Recognition of an acyl carrier protein by a nanobody

The site on this actinomycete acyl carrier protein posed a problem of mixed chemistry. Its helices placed carboxylates beside aliphatic side chains, with polar loops nearby, so a binder had to cover greasy surface without stranding charged groups away from water. Nothing was tested at the bench: all structures and all effects on binding were computed.

Target sequence: MFDELKQILVTSFQADPTEVTPDARLQDLGLDSLDMVELSLVLKSEWGVAISDDELIEYQQVGAVVAAVESRTARL

Starting nanobody: DVQLVESGGGLVQAGGSLRLSCAASGFTFSDYNMYWGRQAPGKGREWVSGIIWNGDVTAYASSVKGRFTISRDNAKNTLYLQMNNLKPEDTALYYCVKTNRAYGKPYPPGGSRYYWGQGTQVTVSS

The predicted pose of the binder on its target:
Amino acid sequence: MFDELKQILVTSFQADPTEVTPDARLQDLGLDSLDMVELSLVLKSEWGVAISDDELIEYQQVGAVVAAVESRTARL
Amino acid sequence: DVQLVESGGGLVQAGGSLRLSCAASGFTFSDYNMYWGRQAPGKGREWVSGIIWNGDVTAYASSVKGRFTISRDNAKNTLYLQMNNLKPEDTALYYCVKTNRAYGKPYPPGGSRYYWGQGTQVTVSS
């Protein structure tokens, strides 16, 4: 799930791939409040995972977001 | 040229309703996620609601959830915001906002990720 979230951050939000680590903060990767909404929509539309923009702002770190996604998805 | 033309704003009493429209042109509307943003007097811009390219997934700011409904009509290239139970704190310039990437594609190199329209004024009196 981390590599898949990294791919989204790099391709859809122009994050530097060398800076996307589990400890990296979404804001430090260049995401603002509207980007958090767009990410929320992408996660729900592509993975069926309901994570709000408020939750993304609260978690901040890529690894925390991955953990939340994995806890809320039925992975195959 | 990308154009977003908002309309439907006006003066309304608290508890009232308004429906905003955004006529889009200059791009393939059905390929893009769309948003409504707003800016209250003396404040920064904030997001209000978002909707994915095909309309199946929506998001709302907590301050408007349950009162506002975003929708889109891809056949008419139009984005809507139905605003019910309006409050004085909803007073703002409301913007139609387009992402600058098509669904499933990366952002183009260089430039802003979002395009904001000129806005339509909503004023809610007590």
């Amino acid at each position: 799930m981390f590599d898949e979230l990294k791919q989204i951050l790099v391709t859809s939000f122009q994050a530097d791939p060398t800076e996307v680590t589990p400890d990296a903060r979404l804001q430090d990767l260049g995401l603002d409040s509207l980007d958090m909404v767009e990410l929320s929509l992408v996660l729900k539309s592509e993975w069926g995972v309901a994570i709000s923009d408020d939750e993304l702002i609260e978690y901040q770190q890529v690894g925390a977001v991955v953990a939340a996604v994995e806890s809320r998805t039925a992975r195959l | 040229d990308v154009q977003l033309v908002e309309s439907g704003g006006g003066l309304v009493q608290a508890g009232g309703s308004l429906r905003l429209s955004c006529a889009a042109s200059g791009f393939t509307f059905s390929d893009y996620n769309m948003y409504w943003g707003r800016q209250a007097p003396g404040k920064g811009r904030e997001w209000v609601s978002g909707i994915i390219w095909n309309g199946d997934v929506t998001a709302y700011a907590s301050s408007v959830k349950g009162r506002f409904t975003i929708s889109r009509d891809n056949a008419k290239n139009t984005l809507y915001l139905q605003m019910n139970n309006l409050k004085p704190e909803d007073t703002a310039l409301y913007y139609c906002v387009k992402t600058n990437r098509a669904y499933g594609k990366p952002y183009p190199p260089g430039g802003s990720r979002y395009y904001w329209g000129q806005g339509t004024q909503v004023t809610v009196s007590s």

Numbering ran sequentially along each chain, not by an antibody scheme. At the start, the nanobody's Tyr35 in CDR1 lay across target Leu34, Val37, Glu38 and Leu41, with framework Trp47 against target Val37 and Asp53. CDR2 covered target Leu41, Lys44 and Ser45, while CDR3 reached target Ser12, Gln14, Asp35 and Glu38. Each variant was made from, and compared with, the best design so far, called the baseline.

Variant 1. Glycine 50 to tryptophan in CDR2 was paired with proline 106 to leucine in CDR3. The original residues only grazed target Leu41 and Thr11, respectively. Taken together, the mutations appeared to disfavor predicted binding, and were dropped. No reliable pose emerged. An indole may have found no room where glycine sat, although losing proline's backbone constraint could also have mattered.

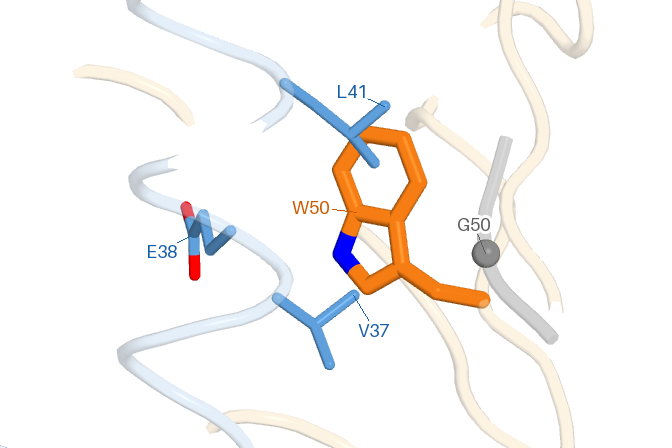
Glycine 50 to tryptophan near target Val37, Glu38 and Leu41, with old side chains gray, new ones orange and target residues blue. The close-ups each come from a single predicted structure, whose polar contacts are dashed; the text goes by what most predictions agree on, which may be fewer bonds.

Variant 2. Isoleucine 51 to alanine shortened a CDR2 residue that brushed target Leu41. Predicted binding stayed about level, and the baseline stood. Ala51 made no lasting contact. Elsewhere, binder Asn33 gained a hydrogen bond to target Glu38, while Val57 and Ala59 lost packing against target Ser45 and Leu41. The isoleucine had probably contributed little directly.

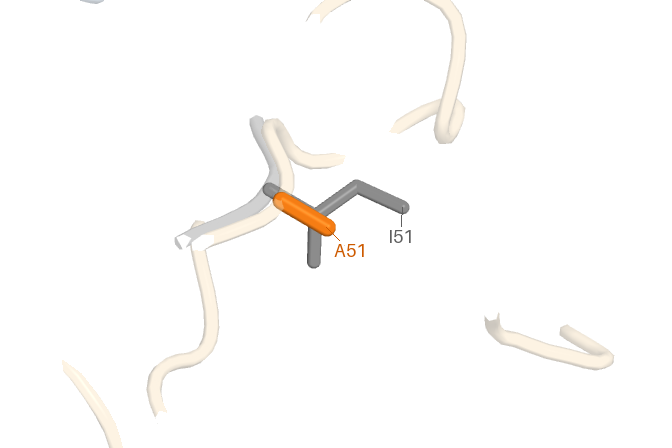
Isoleucine 51 to alanine, with no target residue near enough to draw.

Variant 3. Threonine 58 to valine in CDR2 accompanied arginine 113 to asparagine in CDR3. Thr58 skimmed target Leu41; Arg113 formed a salt bridge with target Asp35 and a hydrogen bond to the target's Gly30 backbone. The modelled complex formed about as readily, and neither mutation was kept. Val58 remained marginal, and Asn113 scarcely reached Asp35. New hydrogen bonds from binder Arg101 and Tyr107 to target Ser12 and Gln14 may have offset the lost ion pair.

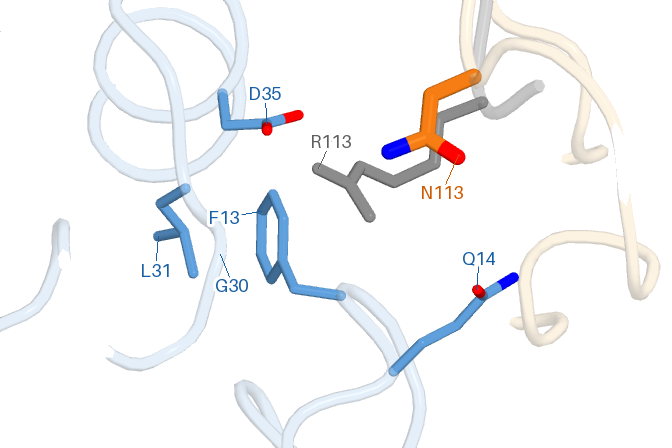
Arginine 113 to asparagine beside target Phe13, Gln14, Gly30, Leu31 and Asp35.

Variant 4. Tyrosine 35 to valine removed the CDR1 ring that spanned target Leu34, Val37, Glu38 and Leu41 and hydrogen-bonded to Glu38. Computed binding barely moved, so tyrosine stayed. Val35 touched only Leu34. Binder Asn33 picked up a hydrogen bond to Glu38, perhaps standing in for the hydroxyl, but the contacts did not explain why the lost packing cost so little.

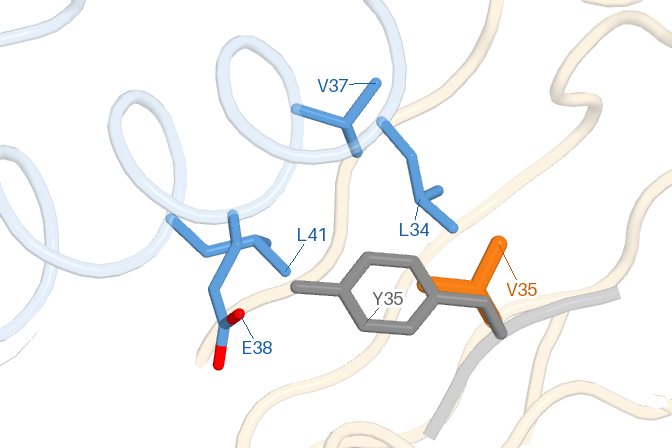
Tyrosine 35 to valine against target Leu34, Val37, Glu38 and Leu41.

Variant 5. Arginine 101 to tyrosine and glycine 110 to aspartate both altered CDR3. Arg101 rested on target Ser12 and paired with target Glu38; Gly110 had no steady partner. The combination appeared neutral for predicted binding and was set aside. Tyr101 kept the Ser12 contact without the salt bridge, and Asp110 found no partner. Binder Asn33 again bonded to Glu38, possibly compensating.

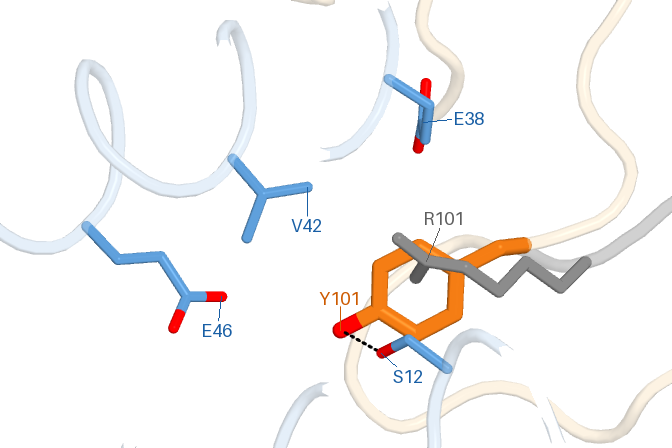
Arginine 101 to tyrosine among target Ser12, Glu38, Val42 and Glu46.

Variant 6. Valine 57 to isoleucine in CDR2 came with tyrosine 107 to leucine in CDR3. Val57 lay against target Lys44 and Ser45, and Tyr107 against target Ser12 and Gln14. Predicted binding rose sharply, and this became the baseline. Both new residues kept those contacts, and Leu107 added a backbone-to-backbone hydrogen bond with target Thr11. Binder Asn33 bonded to target Glu38, while Trp47 left target Asp53 for Ser33. Leucine may have let CDR3 settle closer, and isoleucine offered more nonpolar surface, but their contributions could not be separated.

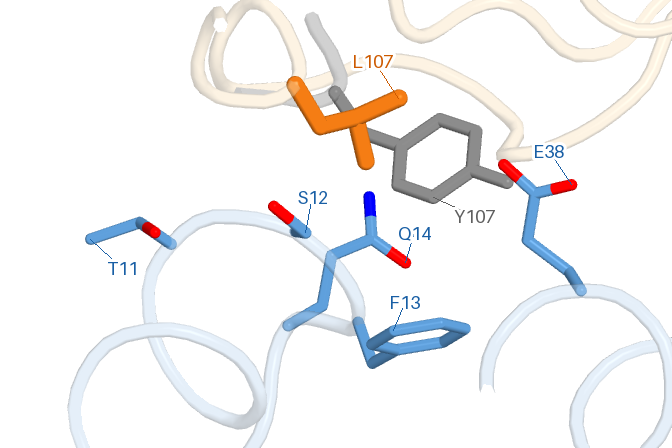
Tyrosine 107 to leucine near target Thr11, Ser12, Phe13, Gln14 and Glu38.

Variant 7. Tyrosine 35 to threonine was combined with arginine 113 to tyrosine. Tyr35 covered the target helix around Glu38, now also bonding to that residue's backbone. Arg113 engaged target Phe13, Gln14, Gly30 and Asp35. The modelled complex formed far less readily, and the variant was discarded. It had no dependable pose. Both positions had earlier tolerated smaller residues, so the cause may have been the double loss, a poorly fitting ring at 113, or greater reliance on these contacts in this baseline.

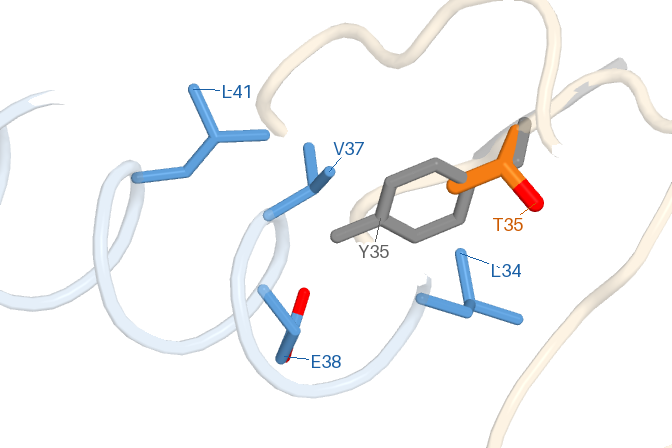
Tyrosine 35 to threonine, overlaid on the baseline pose, with target Leu34, Val37, Glu38 and Leu41.

Variant 8. Arginine 113 to tyrosine was next paired with tyrosine 114 to tryptophan. Both original CDR3 residues bound target Asp35, and Tyr114 also leaned on target Leu34. Predicted binding fell steeply, leaving the baseline unchanged. Tyr113 held no steady contact, whereas Trp114 still touched Leu34 and hydrogen-bonded to Asp35. Binder Arg101 shifted to Asp35, and Asn33 released target Glu38. Tyr113, shared with variant 7, was the likelier culprit, though it was never tried alone.

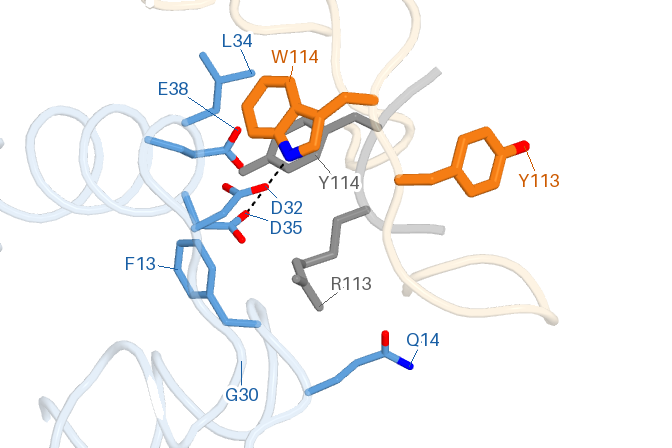
Tyrosine 114 to tryptophan and arginine 113 to tyrosine near target Phe13, Gln14, Gly30, Leu34 and Asp35.

Variant 9. Lysine 105 to asparagine and leucine 107 to glutamine introduced amides into CDR3. Lys105 grazed target Ser12; Leu107 contacted target Ser12 and Gln14 and the Thr11 backbone. Together they appeared to disfavor computed binding and were not retained. Asn105 lost touch, Gln107 only brushed Thr11, and binder Thr99 lost its hydrogen bond to target Glu38. A flexible, water-seeking glutamine may have seated the loop less well than leucine, although the lost positive charge could have contributed.

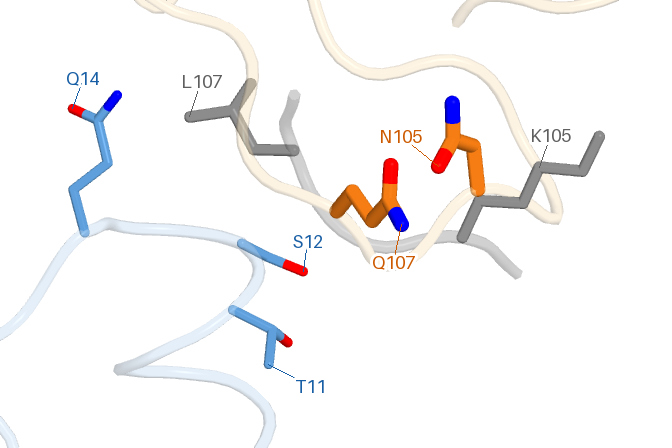
Leucine 107 to glutamine and lysine 105 to asparagine beside target Thr11, Ser12 and Gln14.

Variant 10. Isoleucine 51 to tyrosine accompanied threonine 99 to lysine. Ile51 was marginal at target Leu41, while Thr99 in CDR3 hydrogen-bonded to target Glu38. Predicted binding dropped greatly, and both were abandoned. No credible pose was found. Lysine matched the carboxylate in charge but may have been too long for the space; the bulkier Tyr51 could equally have disturbed CDR2.

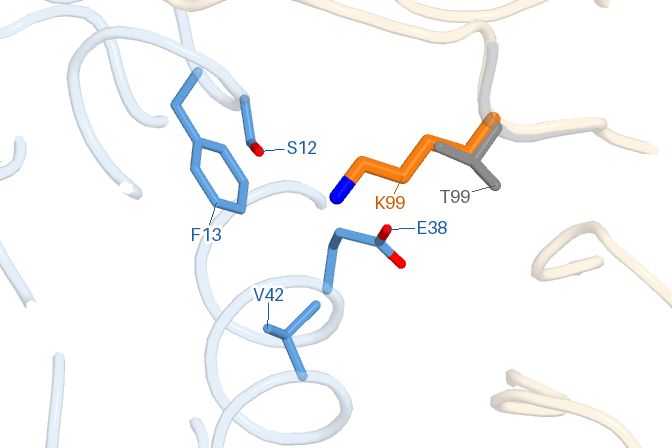
Threonine 99 to lysine, overlaid on the baseline pose, with target Ser12, Phe13, Glu38 and Val42.

Variant 11. Glycine 111 to proline in CDR3 came with arginine 113 to lysine. The Gly111 backbone hydrogen-bonded to target Gln14, as did Arg113 alongside its other contacts. The modelled complex formed roughly as readily, and the baseline remained. Pro111, lacking a backbone NH, only skimmed Gln14, but binder Gly110 took over the bond. Lys113 lost its own Gln14 bond yet preserved the target Asp35 salt bridge and Gly30 hydrogen bond, suggesting that another long cation could serve.

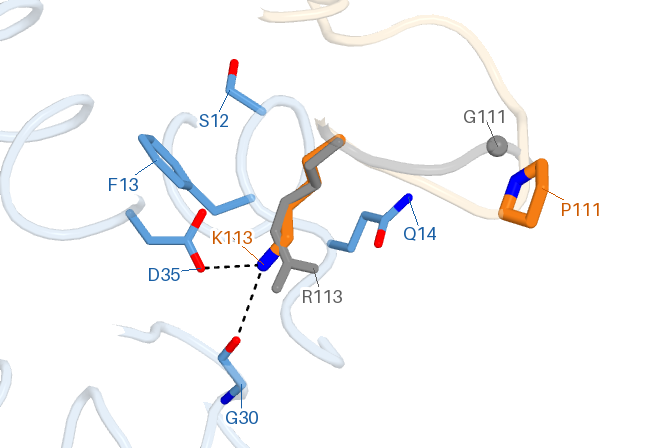
Arginine 113 to lysine and glycine 111 to proline near target Ser12, Phe13, Gln14, Gly30 and Asp35.

Variant 12. Arginine 101 to tyrosine was tried alone. In this baseline, Arg101 hydrogen-bonded to target Ser12, touched target Val42 and paired with target Glu46. Computed binding went down, so arginine stayed. Tyr101 merely rested on Ser12, and binder Thr99 and Gly104 lost hydrogen bonds to target Glu38 and Glu46. Arginine had apparently gained importance since variant 5, when its acidic partner was Glu38.

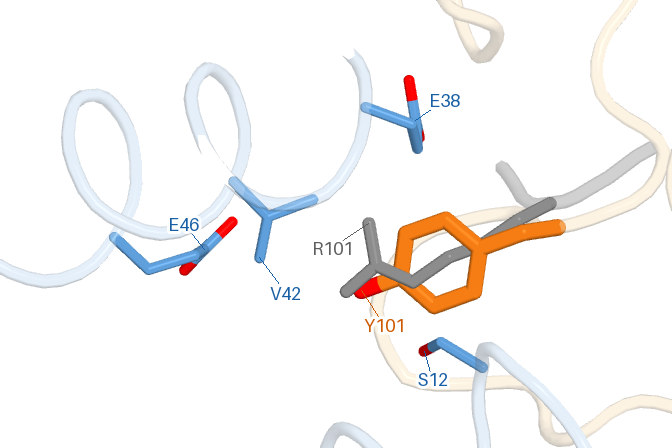
Arginine 101 to tyrosine with target Ser12, Glu38, Val42 and Glu46.

Variant 13. Isoleucine 51 to alanine returned, with glycine 111 to isoleucine. The old residues brushed target Leu41 and bonded through the backbone to target Gln14, respectively. The pair appeared to favor predicted binding and entered the baseline. Ala51 made no steady contact and Ile111 kept the backbone bond, so the contacts offered no explanation. Isoleucine might have stiffened the loop, but Ala51 had been shown neutral only in the starting design, leaving the credit uncertain.

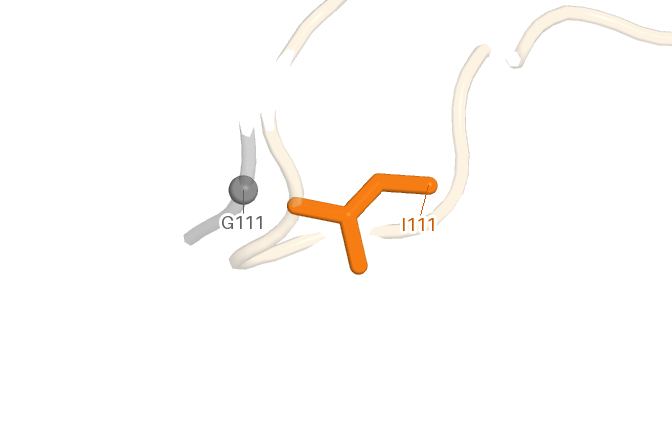
Glycine 111 to isoleucine, with no target residue close enough to show.

Variant 14. Threonine 99 to serine removed a methyl group from a residue that both pressed against and hydrogen-bonded to target Glu38. Predicted binding went up, and serine was carried forward. Ser99 kept the hydrogen bond without the packing. The methyl had probably crowded the carboxylate, a reading consistent with the result for lysine in variant 10.

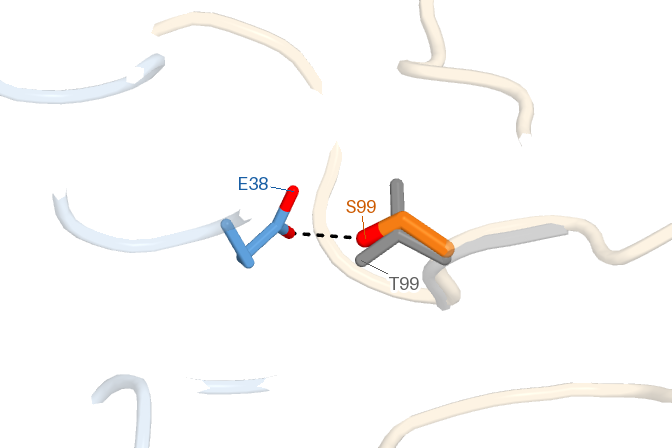
Threonine 99 to serine beside target Glu38.

Variant 15. Isoleucine 52 to asparagine in CDR2 was joined by alanine 102 to proline in CDR3. Ile52 covered target Leu41 and Ser45; Ala102 had no steady contact. The modelled complex formed about as readily, and neither was adopted. Asn52 hydrogen-bonded to Ser45, while Pro102 stayed clear of the target. Binder Asn33 and Ile57 now covered Leu41, plausibly making up for the lost isoleucine.

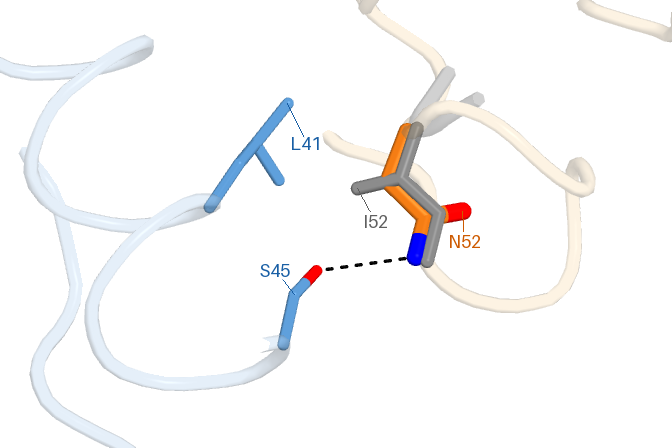
Isoleucine 52 to asparagine against target Leu41 and Ser45.

Variant 16. Arginine 101 to tyrosine was repeated on the updated baseline, where Arg101 still engaged target Ser12, Val42 and Glu46. Predicted binding fell heavily, and arginine was retained. Tyr101 lay against target Ser12, Glu38 and Val42, but the salt bridge vanished, as did the bond from binder Gly104 to Glu46. Aromatic packing apparently could not replace the polar network around Glu46.

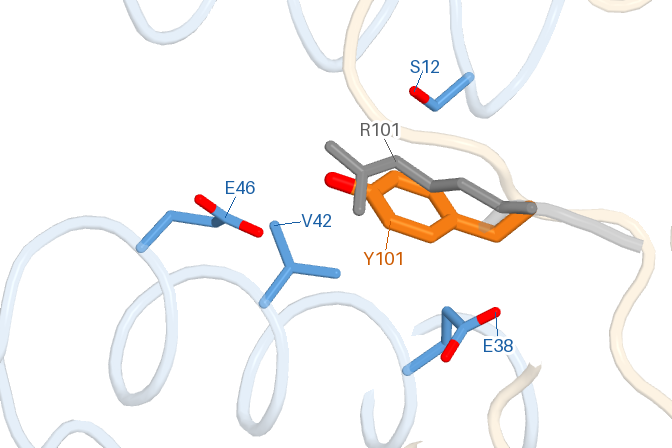
Arginine 101 to tyrosine amid target Ser12, Glu38, Val42 and Glu46.

The best design was variant 14, carrying Ala51, Ile57, Ser99, Leu107 and Ile111. It was predicted to bind far better than the starting nanobody, with a confidently modelled interface.

Final nanobody: DVQLVESGGGLVQAGGSLRLSCAASGFTFSDYNMYWGRQAPGKGREWVSGAIWNGDITAYASSVKGRFTISRDNAKNTLYLQMNNLKPEDTALYYCVKSNRAYGKPLPPGISRYYWGQGTQVTVSS

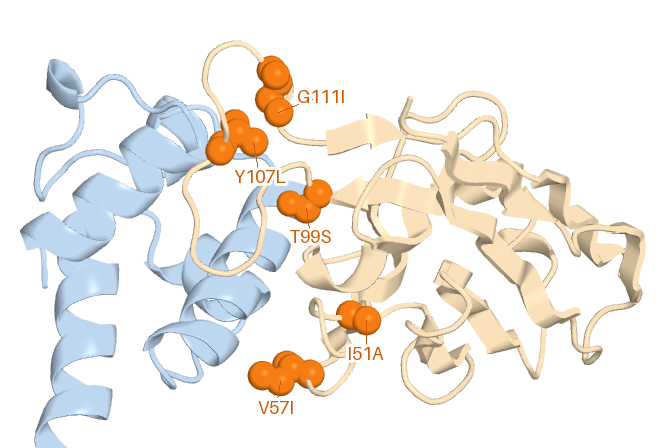
The final complex, with the target pale blue, the binder pale orange and mutated side chains as orange spheres.

The predictions favored a suitable partner for each of the site's central carboxylates. Target Glu38 took neutral hydrogen-bond donors from binder Asn33, Tyr35 and Ser99, with a small hydroxyl preferred at 99. Target Glu46 paired with binder Arg101. Target Asp35 accepted binder Tyr114 and a long cation at 113, either arginine or, in the one pairing tried, lysine.

Around these, binder Tyr35, Trp47, Ile52 and Ile57 covered the helical face from target Leu34 to Ser45, although valine at 35 and asparagine at 52 were tolerated where tried. Binder Leu107 and Ile111 held target Thr11 and Gln14 through backbone hydrogen bonds, with an aliphatic side chain apparently suiting 107.

The predictions argued against tyrosine at 101 once arginine had engaged target Glu46. Less certainly, since these mutations came in pairs, they also disfavored tyrosine at 113, glutamine at 107, lysine at 99 and bulky aromatic residues at 50 and 51.